A glutamate projected from a loop at the heart of the site, within reach of both antibody chains. It belonged to the target, a bacterial helix-turn-helix domain protein.

Target sequence: MAKRLNQDTIIKLGHKIRIERQKRKMSQEKLAELAELNRNFVGMVERGETNITVKNIESIANAFEINIHELFVFII

Starting antibody Fv: VH: QVQLQQSAAELARPGASVKMSCKASGYTFTDKAMHWIKQRPGQGLEWIGYIWPGSGATEYNQKFRDKTTLTADKSSSTAYMQLSSLTSEDSAVYYCARLRYGSSNFLYWGQGTLVTVSA VL: QAVVTQESALTTSPGETVTLTCRSSTGAVADGRRVNWVQEKPDHLFTGLIGGGNIRMPGVPARFSGSLIGDKAALTITGAQTEDEAIYFCALRLGGRLVFGGGTKLTVL

Numbering ran sequentially along each chain. All structures and binding effects were computed, not measured.

That glutamate, target Glu65, initially met heavy-chain Ala33 and Trp52 and light-chain Arg93. The heavy chain also covered the target's basic Arg24 and Lys25, while the light chain reached target Glu58, Asn67 and Glu70. The starting Fv served as the first working design.

## Mutant 1

Heavy-chain A57Y with light-chain G53N and M57F greatly underperformed in silico. Heavy-chain Ala57, in CDR-H2, had rested against target Arg24 and Lys25, whereas neither CDR-L2 residue made steady contact. The mutant could not be placed reliably. Tyrosine may have crowded the site, although its effect was not isolated.

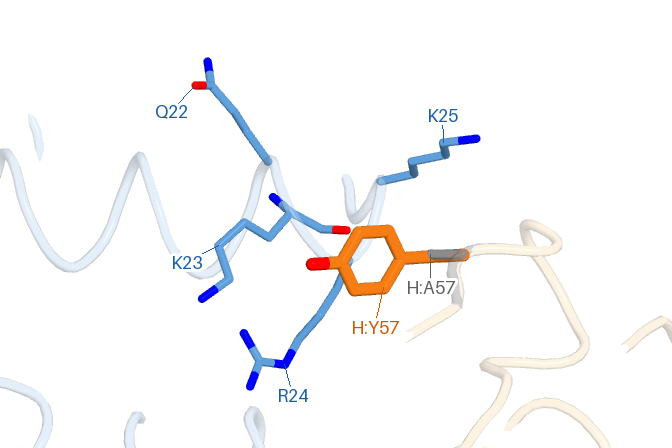
Heavy-chain A57Y is overlaid on the earlier pose near target Arg24 and Lys25, with the old side chain gray, the new orange and target residues blue. These views use one predicted model apiece and draw its polar contacts as dashes; the text counts only contacts that most of the models share.

## Mutant 2

The predicted effect of heavy-chain Y101N and G102E plus light-chain G95K was strongly negative. In CDR-H3, Tyr101 had leaned on target Asn62 and Gly102 had grazed it; in CDR-L3, the Gly95 backbone had hydrogen-bonded to target Glu70. No dependable complex emerged to separate the loss of a ring from the addition of charges.

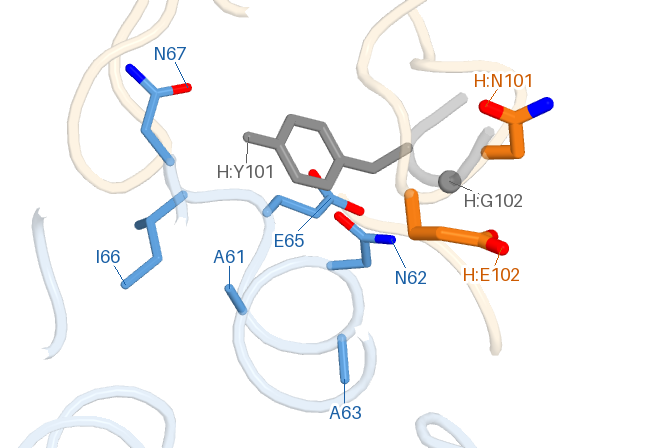
Heavy-chain Y101N and G102E are overlaid on the earlier pose near target Asn62 and Glu65.

## Mutant 3

Light-chain G95Y alone made the antibody less likely to bind, by the model. Glycine's hydrogen bond to target Glu70 had needed no side chain. Tyrosine perhaps fitted poorly among the neighboring residues then present, but its placement was too uncertain to tell.

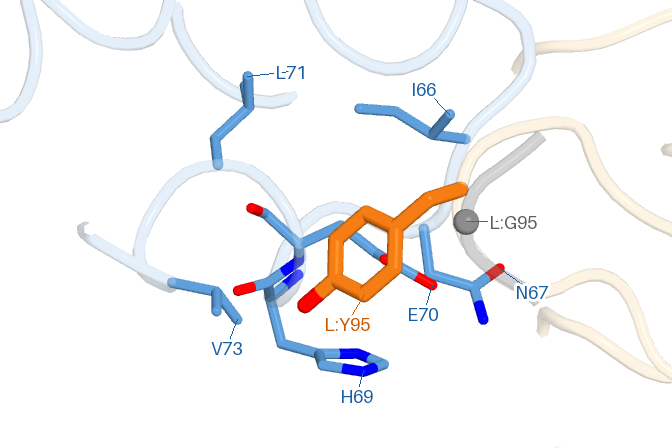
Light-chain G95Y is superimposed on the earlier pose beside target Glu70 and Val73.

## Mutant 4

Heavy-chain D31W and Y50R, combined with light-chain D31N, underperformed badly in silico. Heavy-chain Asp31, in CDR-H1, had formed a salt bridge with target Lys30 and touched Leu34, despite the like charge of nearby Glu33. Heavy-chain Tyr50 and light-chain Asp31 had only brushed target Arg24 and Asn67, respectively. The new arrangement was unresolved, but losing the bridge or bringing two arginines together could have hurt.

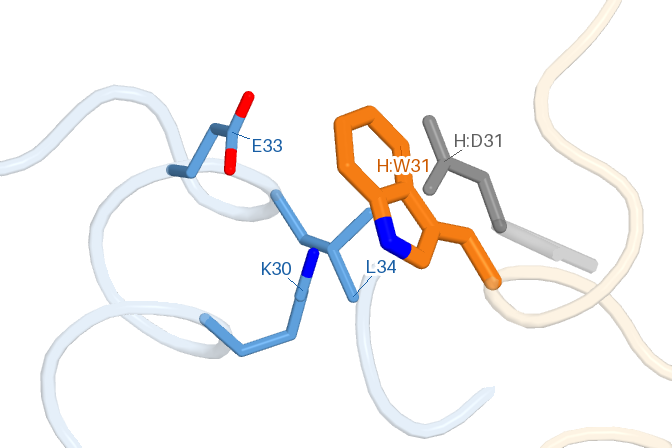
Heavy-chain D31W appears with target Lys30, Glu33 and Leu34.

## Mutant 5

The predicted effect of light-chain L94V was essentially neutral. Leucine and valine both skimmed target Glu70, suggesting that this CDR-L3 side chain contributed little. The working design kept leucine.

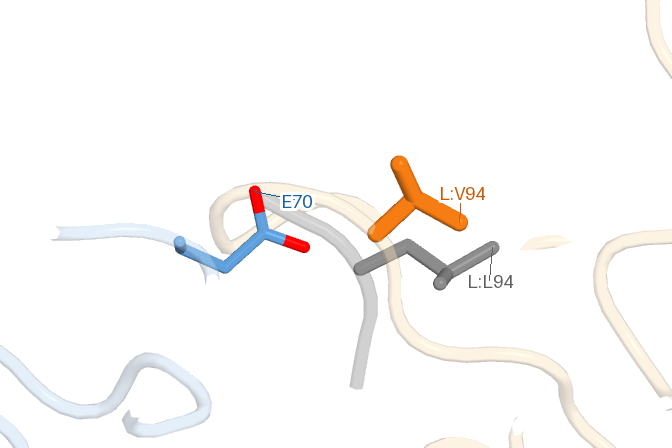
Light-chain L94V appears beside target Glu70.

## Mutant 6

With heavy-chain K32E and light-chain L94I and G95L, the model found binding far less likely. Heavy-chain Lys32 had lain at the edge of target Glu65, and the light-chain pair beside target Glu70. Reversing lysine's charge near a glutamate may have caused repulsion, though no trustworthy structure supported that inference.

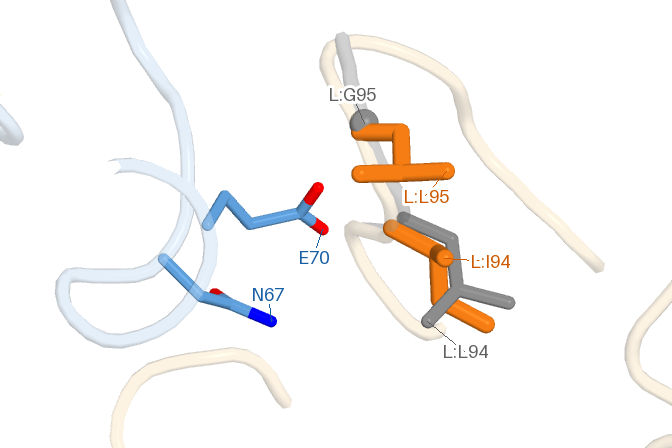
Light-chain L94I and G95L are overlaid on the earlier pose near target Asn67 and Glu70.

## Mutant 7

Heavy-chain D31G, S55T and A57P had a large negative predicted effect. Heavy-chain Ser55 had hydrogen-bonded to the backbone of target Arg24 and, like Ala57, lain against target Lys25. The mutant's orientation was uncertain. Proline might have distorted CDR-H2, while glycine could not preserve the salt bridge to target Lys30.

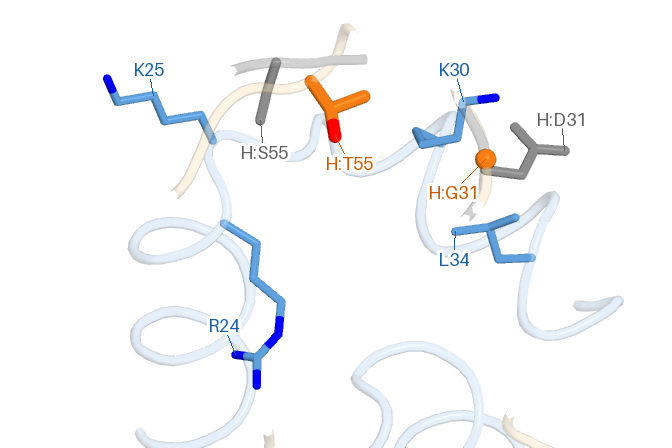
Heavy-chain D31G and S55T are superimposed on the earlier pose near target Arg24, Lys25 and Lys30.

## Mutant 8

Pairing heavy-chain A33G with light-chain D31E made binding much less likely, by the model. Heavy-chain Ala33 had hydrogen-bonded through its backbone to target Glu65; light-chain Asp31 had scarcely reached target Asn67. Both replacements could in principle do the same, so the contacts did not explain why no convincing complex formed.

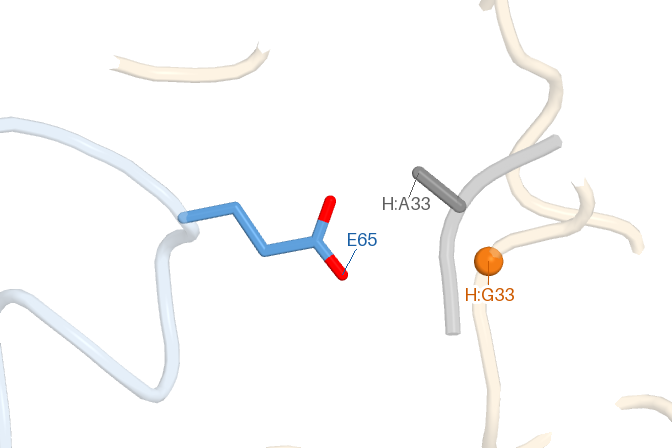
Heavy-chain A33G appears beside target Glu65.

## Mutant 9

Heavy-chain L99P with light-chain R34S underperformed severely in silico. Heavy-chain Leu99 had grazed target Glu65, and light-chain Arg34 had rested on target Asn67. The model settled on no clear arrangement. Proline's backbone restriction in CDR-H3 was one possible cause.

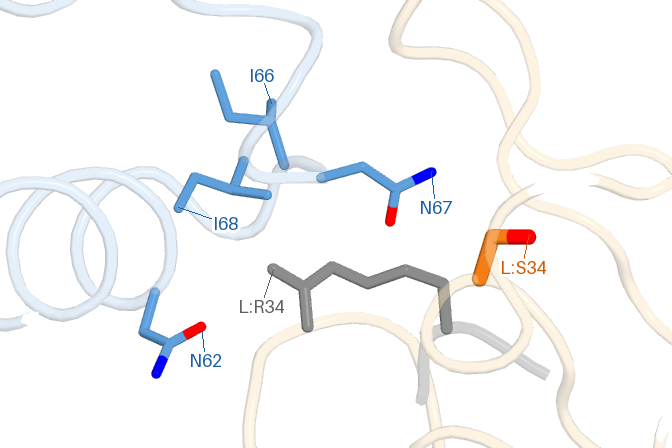
Light-chain R34S is overlaid on the earlier pose near target Asn67.

## Mutant 10

For light-chain R34K, L94I and G96A, the predicted effect was strongly negative. Lysine preserved the charge beside target Asn67, and isoleucine altered a marginal contact. Light-chain Gly96 had brushed target Glu65 and Ile66, where an added methyl group might have strained the loop, but no reliable geometry was obtained.

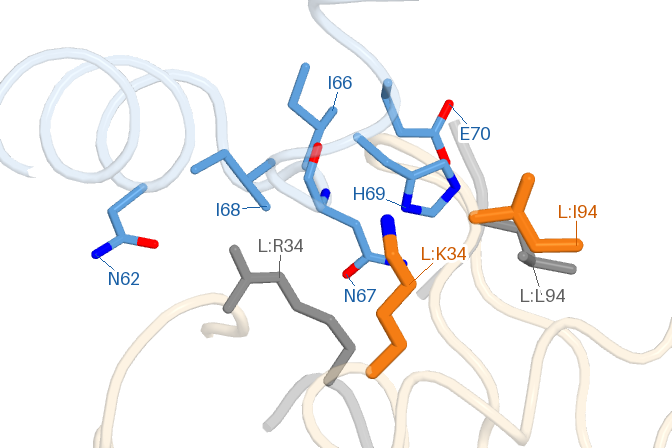
Light-chain R34K and L94I are superimposed on the earlier pose near target Asn67 and Glu70.

## Mutant 11

Light-chain R34Q outperformed the working design in silico. Where arginine had lain against target Asn67, this CDR-L1 glutamine packed against target His69 and hydrogen-bonded to it. A neutral amide, able to donate and accept hydrogen bonds, plausibly suited histidine better than a positive charge did. R34Q entered the working design.

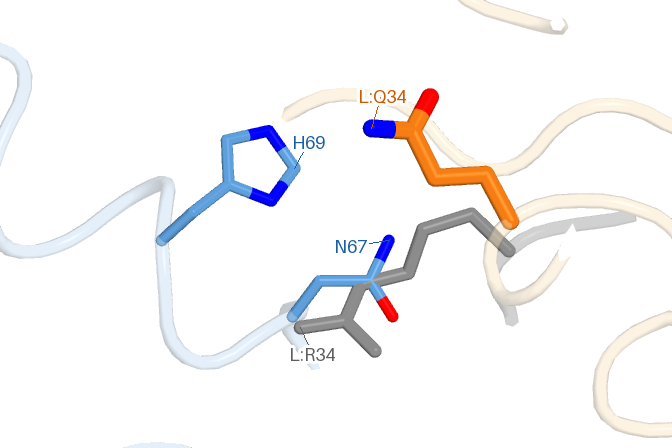
Light-chain R34Q appears with target Asn67 and His69, the old binder overlaid on the new pose.

## Mutant 12

Heavy-chain Y101N plus light-chain G96K left the antibody far less likely to bind, by the model. In the updated working design, heavy-chain Tyr101 had contacted target Glu65 and Ile66, hydrogen-bonding to the latter's backbone. Light-chain Gly96 had lightly touched both, along with target Arg24 and Glu70. Lost packing or lysine's bulk could have contributed; the mutant's own contacts were indeterminate.

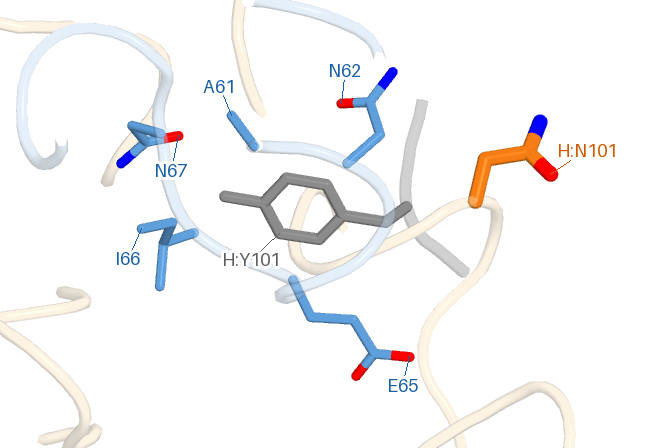
Heavy-chain Y101N is overlaid on the earlier pose near target Glu65 and Ile66.

## Mutant 13

Light-chain R93T and G95Y together had a positive predicted effect. Light-chain Thr93 hydrogen-bonded to target Asn67 through its backbone, replacing arginine's bond. Light-chain Tyr95 retained the backbone bond to target Glu70 and added packing against Glu70 and Val73.

G95Y alone had underperformed, so context mattered. The smaller threonine may have made room for the ring, although R34Q was also present by then. Both substitutions were carried forward.

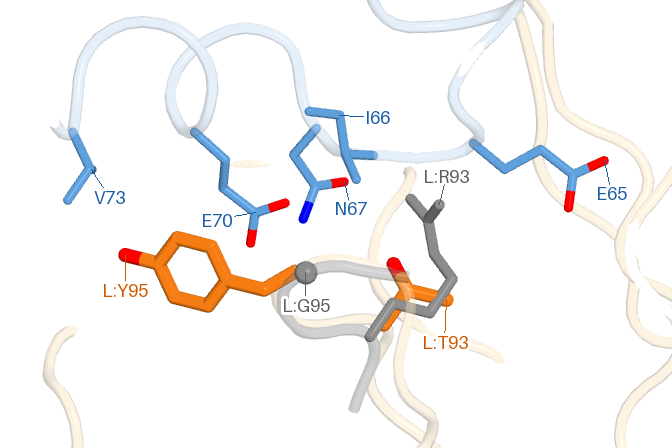
Light-chain R93T and G95Y appear with target Asn67, Glu70 and Val73.

## Mutant 14

Heavy-chain A57D greatly underperformed in silico. Aspartate might have seemed a natural partner for target Arg24 and Lys25, yet it yielded no credible placement. Alanine had probably nestled against their hydrocarbon stems, where burying a carboxylate would be costly. A preference for a small, flexible-backboned, nonpolar residue also fitted the earlier tyrosine and proline mutants.

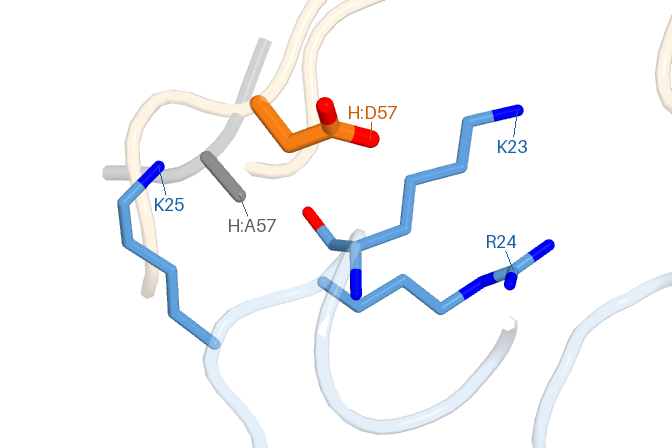
Heavy-chain A57D appears with target Lys23, Arg24 and Lys25.

## Mutant 15

Heavy-chain L99W and Y101K with light-chain D31N made binding more likely, by the model. Heavy-chain Trp99 packed against target Glu65, which leucine had only grazed. Light-chain Asn31 hydrogen-bonded to target His69, whereas aspartate had by then lacked a steady partner.

Heavy-chain Lys101 gave up tyrosine's packing and hydrogen bond at target Glu65 and Ile66, merely skimming Asn62. Heavy-chain Trp52 also lost contact with target Phe64, and heavy-chain Glu59 its salt bridge to target Lys23. The broad indole and new amide perhaps outweighed these losses, but no substitution could be credited alone. All three joined the working design.

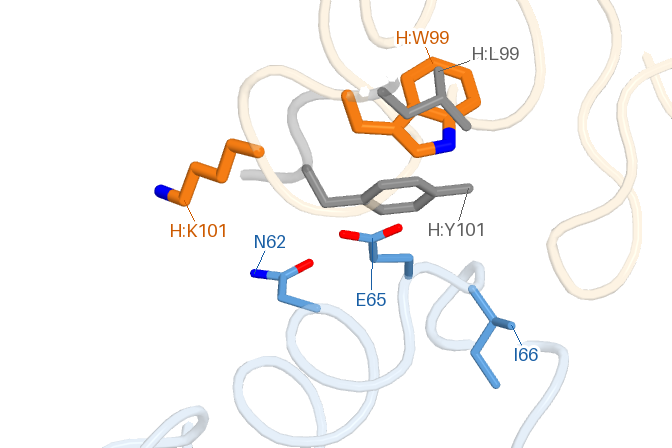
Heavy-chain L99W and Y101K appear with target Asn62, Glu65 and Ile66.

## Mutant 16

Heavy-chain S55G roughly matched the working design in silico. Glycine lost the hydrogen bond to the target Arg24 backbone and most contact with Lys25. In possible compensation, heavy-chain Thr30 hydrogen-bonded to target Lys30 and heavy-chain Trp52 regained target Phe64. Serine was retained.

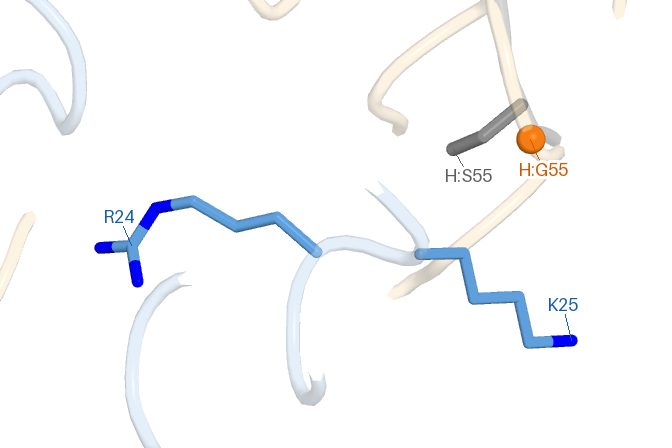
Heavy-chain S55G appears beside target Arg24 and Lys25.

## Mutant 17

The predicted effect of light-chain Y95H was negative. Histidine kept the backbone bond to target Glu70 but lost the packing, and a new hydrogen bond from heavy-chain Ser103 to the target Asn67 backbone did not make up the difference. Tyrosine's larger ring apparently mattered in this setting.

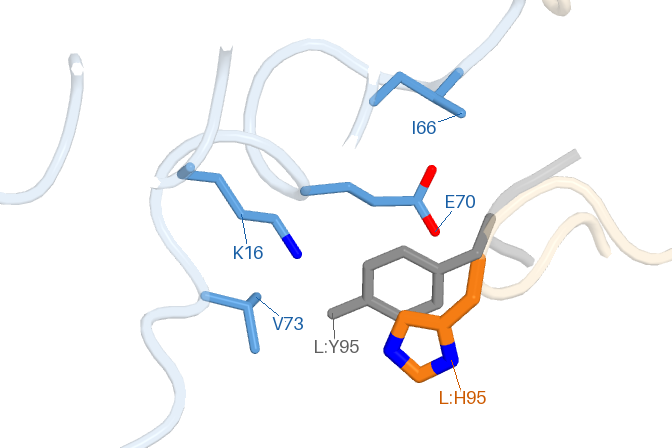
Light-chain Y95H appears with target Glu70 and Val73.

## Mutant 18

Heavy-chain S103F with light-chain L94R underperformed by a wide margin in silico. Heavy-chain Ser103, in CDR-H3, had fitted against target Glu65 and Ile66, while light-chain Leu94 had hardly met target Glu70. Phenylalanine may have been too bulky, but the mutant's structure was uncertain and arginine's role could not be excluded.

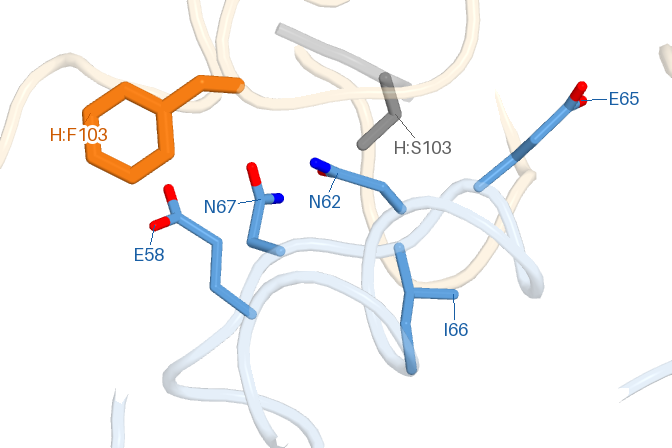
Heavy-chain S103F is overlaid on the earlier pose near target Glu65 and Ile66.

## The resulting design

Mutant 15 was the best overall and far outperformed the starting Fv in silico, with a confidently predicted interface. It carried heavy-chain L99W and Y101K and light-chain D31N, R34Q, R93T and G95Y.

Final sequence: VH: QVQLQQSAAELARPGASVKMSCKASGYTFTDKAMHWIKQRPGQGLEWIGYIWPGSGATEYNQKFRDKTTLTADKSSSTAYMQLSSLTSEDSAVYYCARWRKGSSNFLYWGQGTLVTVSA VL: QAVVTQESALTTSPGETVTLTCRSSTGAVANGRQVNWVQEKPDHLFTGLIGGGNIRMPGVPARFSGSLIGDKAALTITGAQTEDEAIYFCALTLYGRLVFGGGTKLTVL

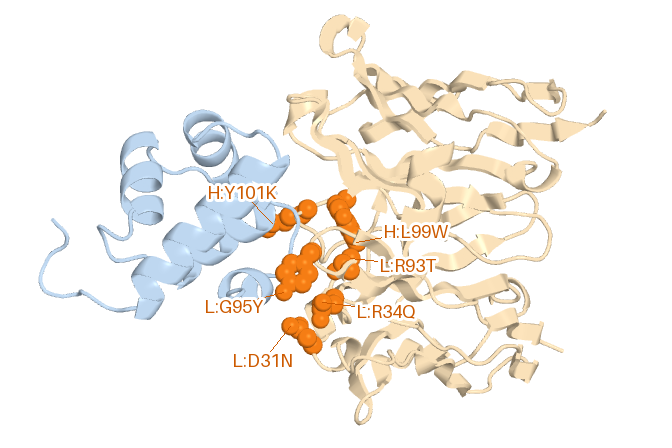
The final complex shows the target in pale blue, the binder in pale orange and the side chains changed from the start as orange spheres.

In the heavy chain, the predictions favored a design with Trp52, Trp99 and small Ser103 around target Glu65, and compact Ala57 against target Arg24 and Lys25. In the light chain, they favored neutral polar residues at 31, 34 and 93 facing target Asn67 and His69 and, in that company, Tyr95 against target Glu70. Salt bridges from heavy-chain Asp31 to target Lys30 and from light-chain Arg33 to target Glu58 persisted, though neither was tested alone. Heavy-chain position 55 and light-chain position 94 tolerated smaller residues.

The predictions disfavored aspartate at heavy-chain 57, despite its basic neighbors, and histidine in place of light-chain Tyr95. Less certainly, because the evidence came from combined substitutions, they argued against proline in the contacting loops and bulky rings at heavy-chain 31, 57 and 103.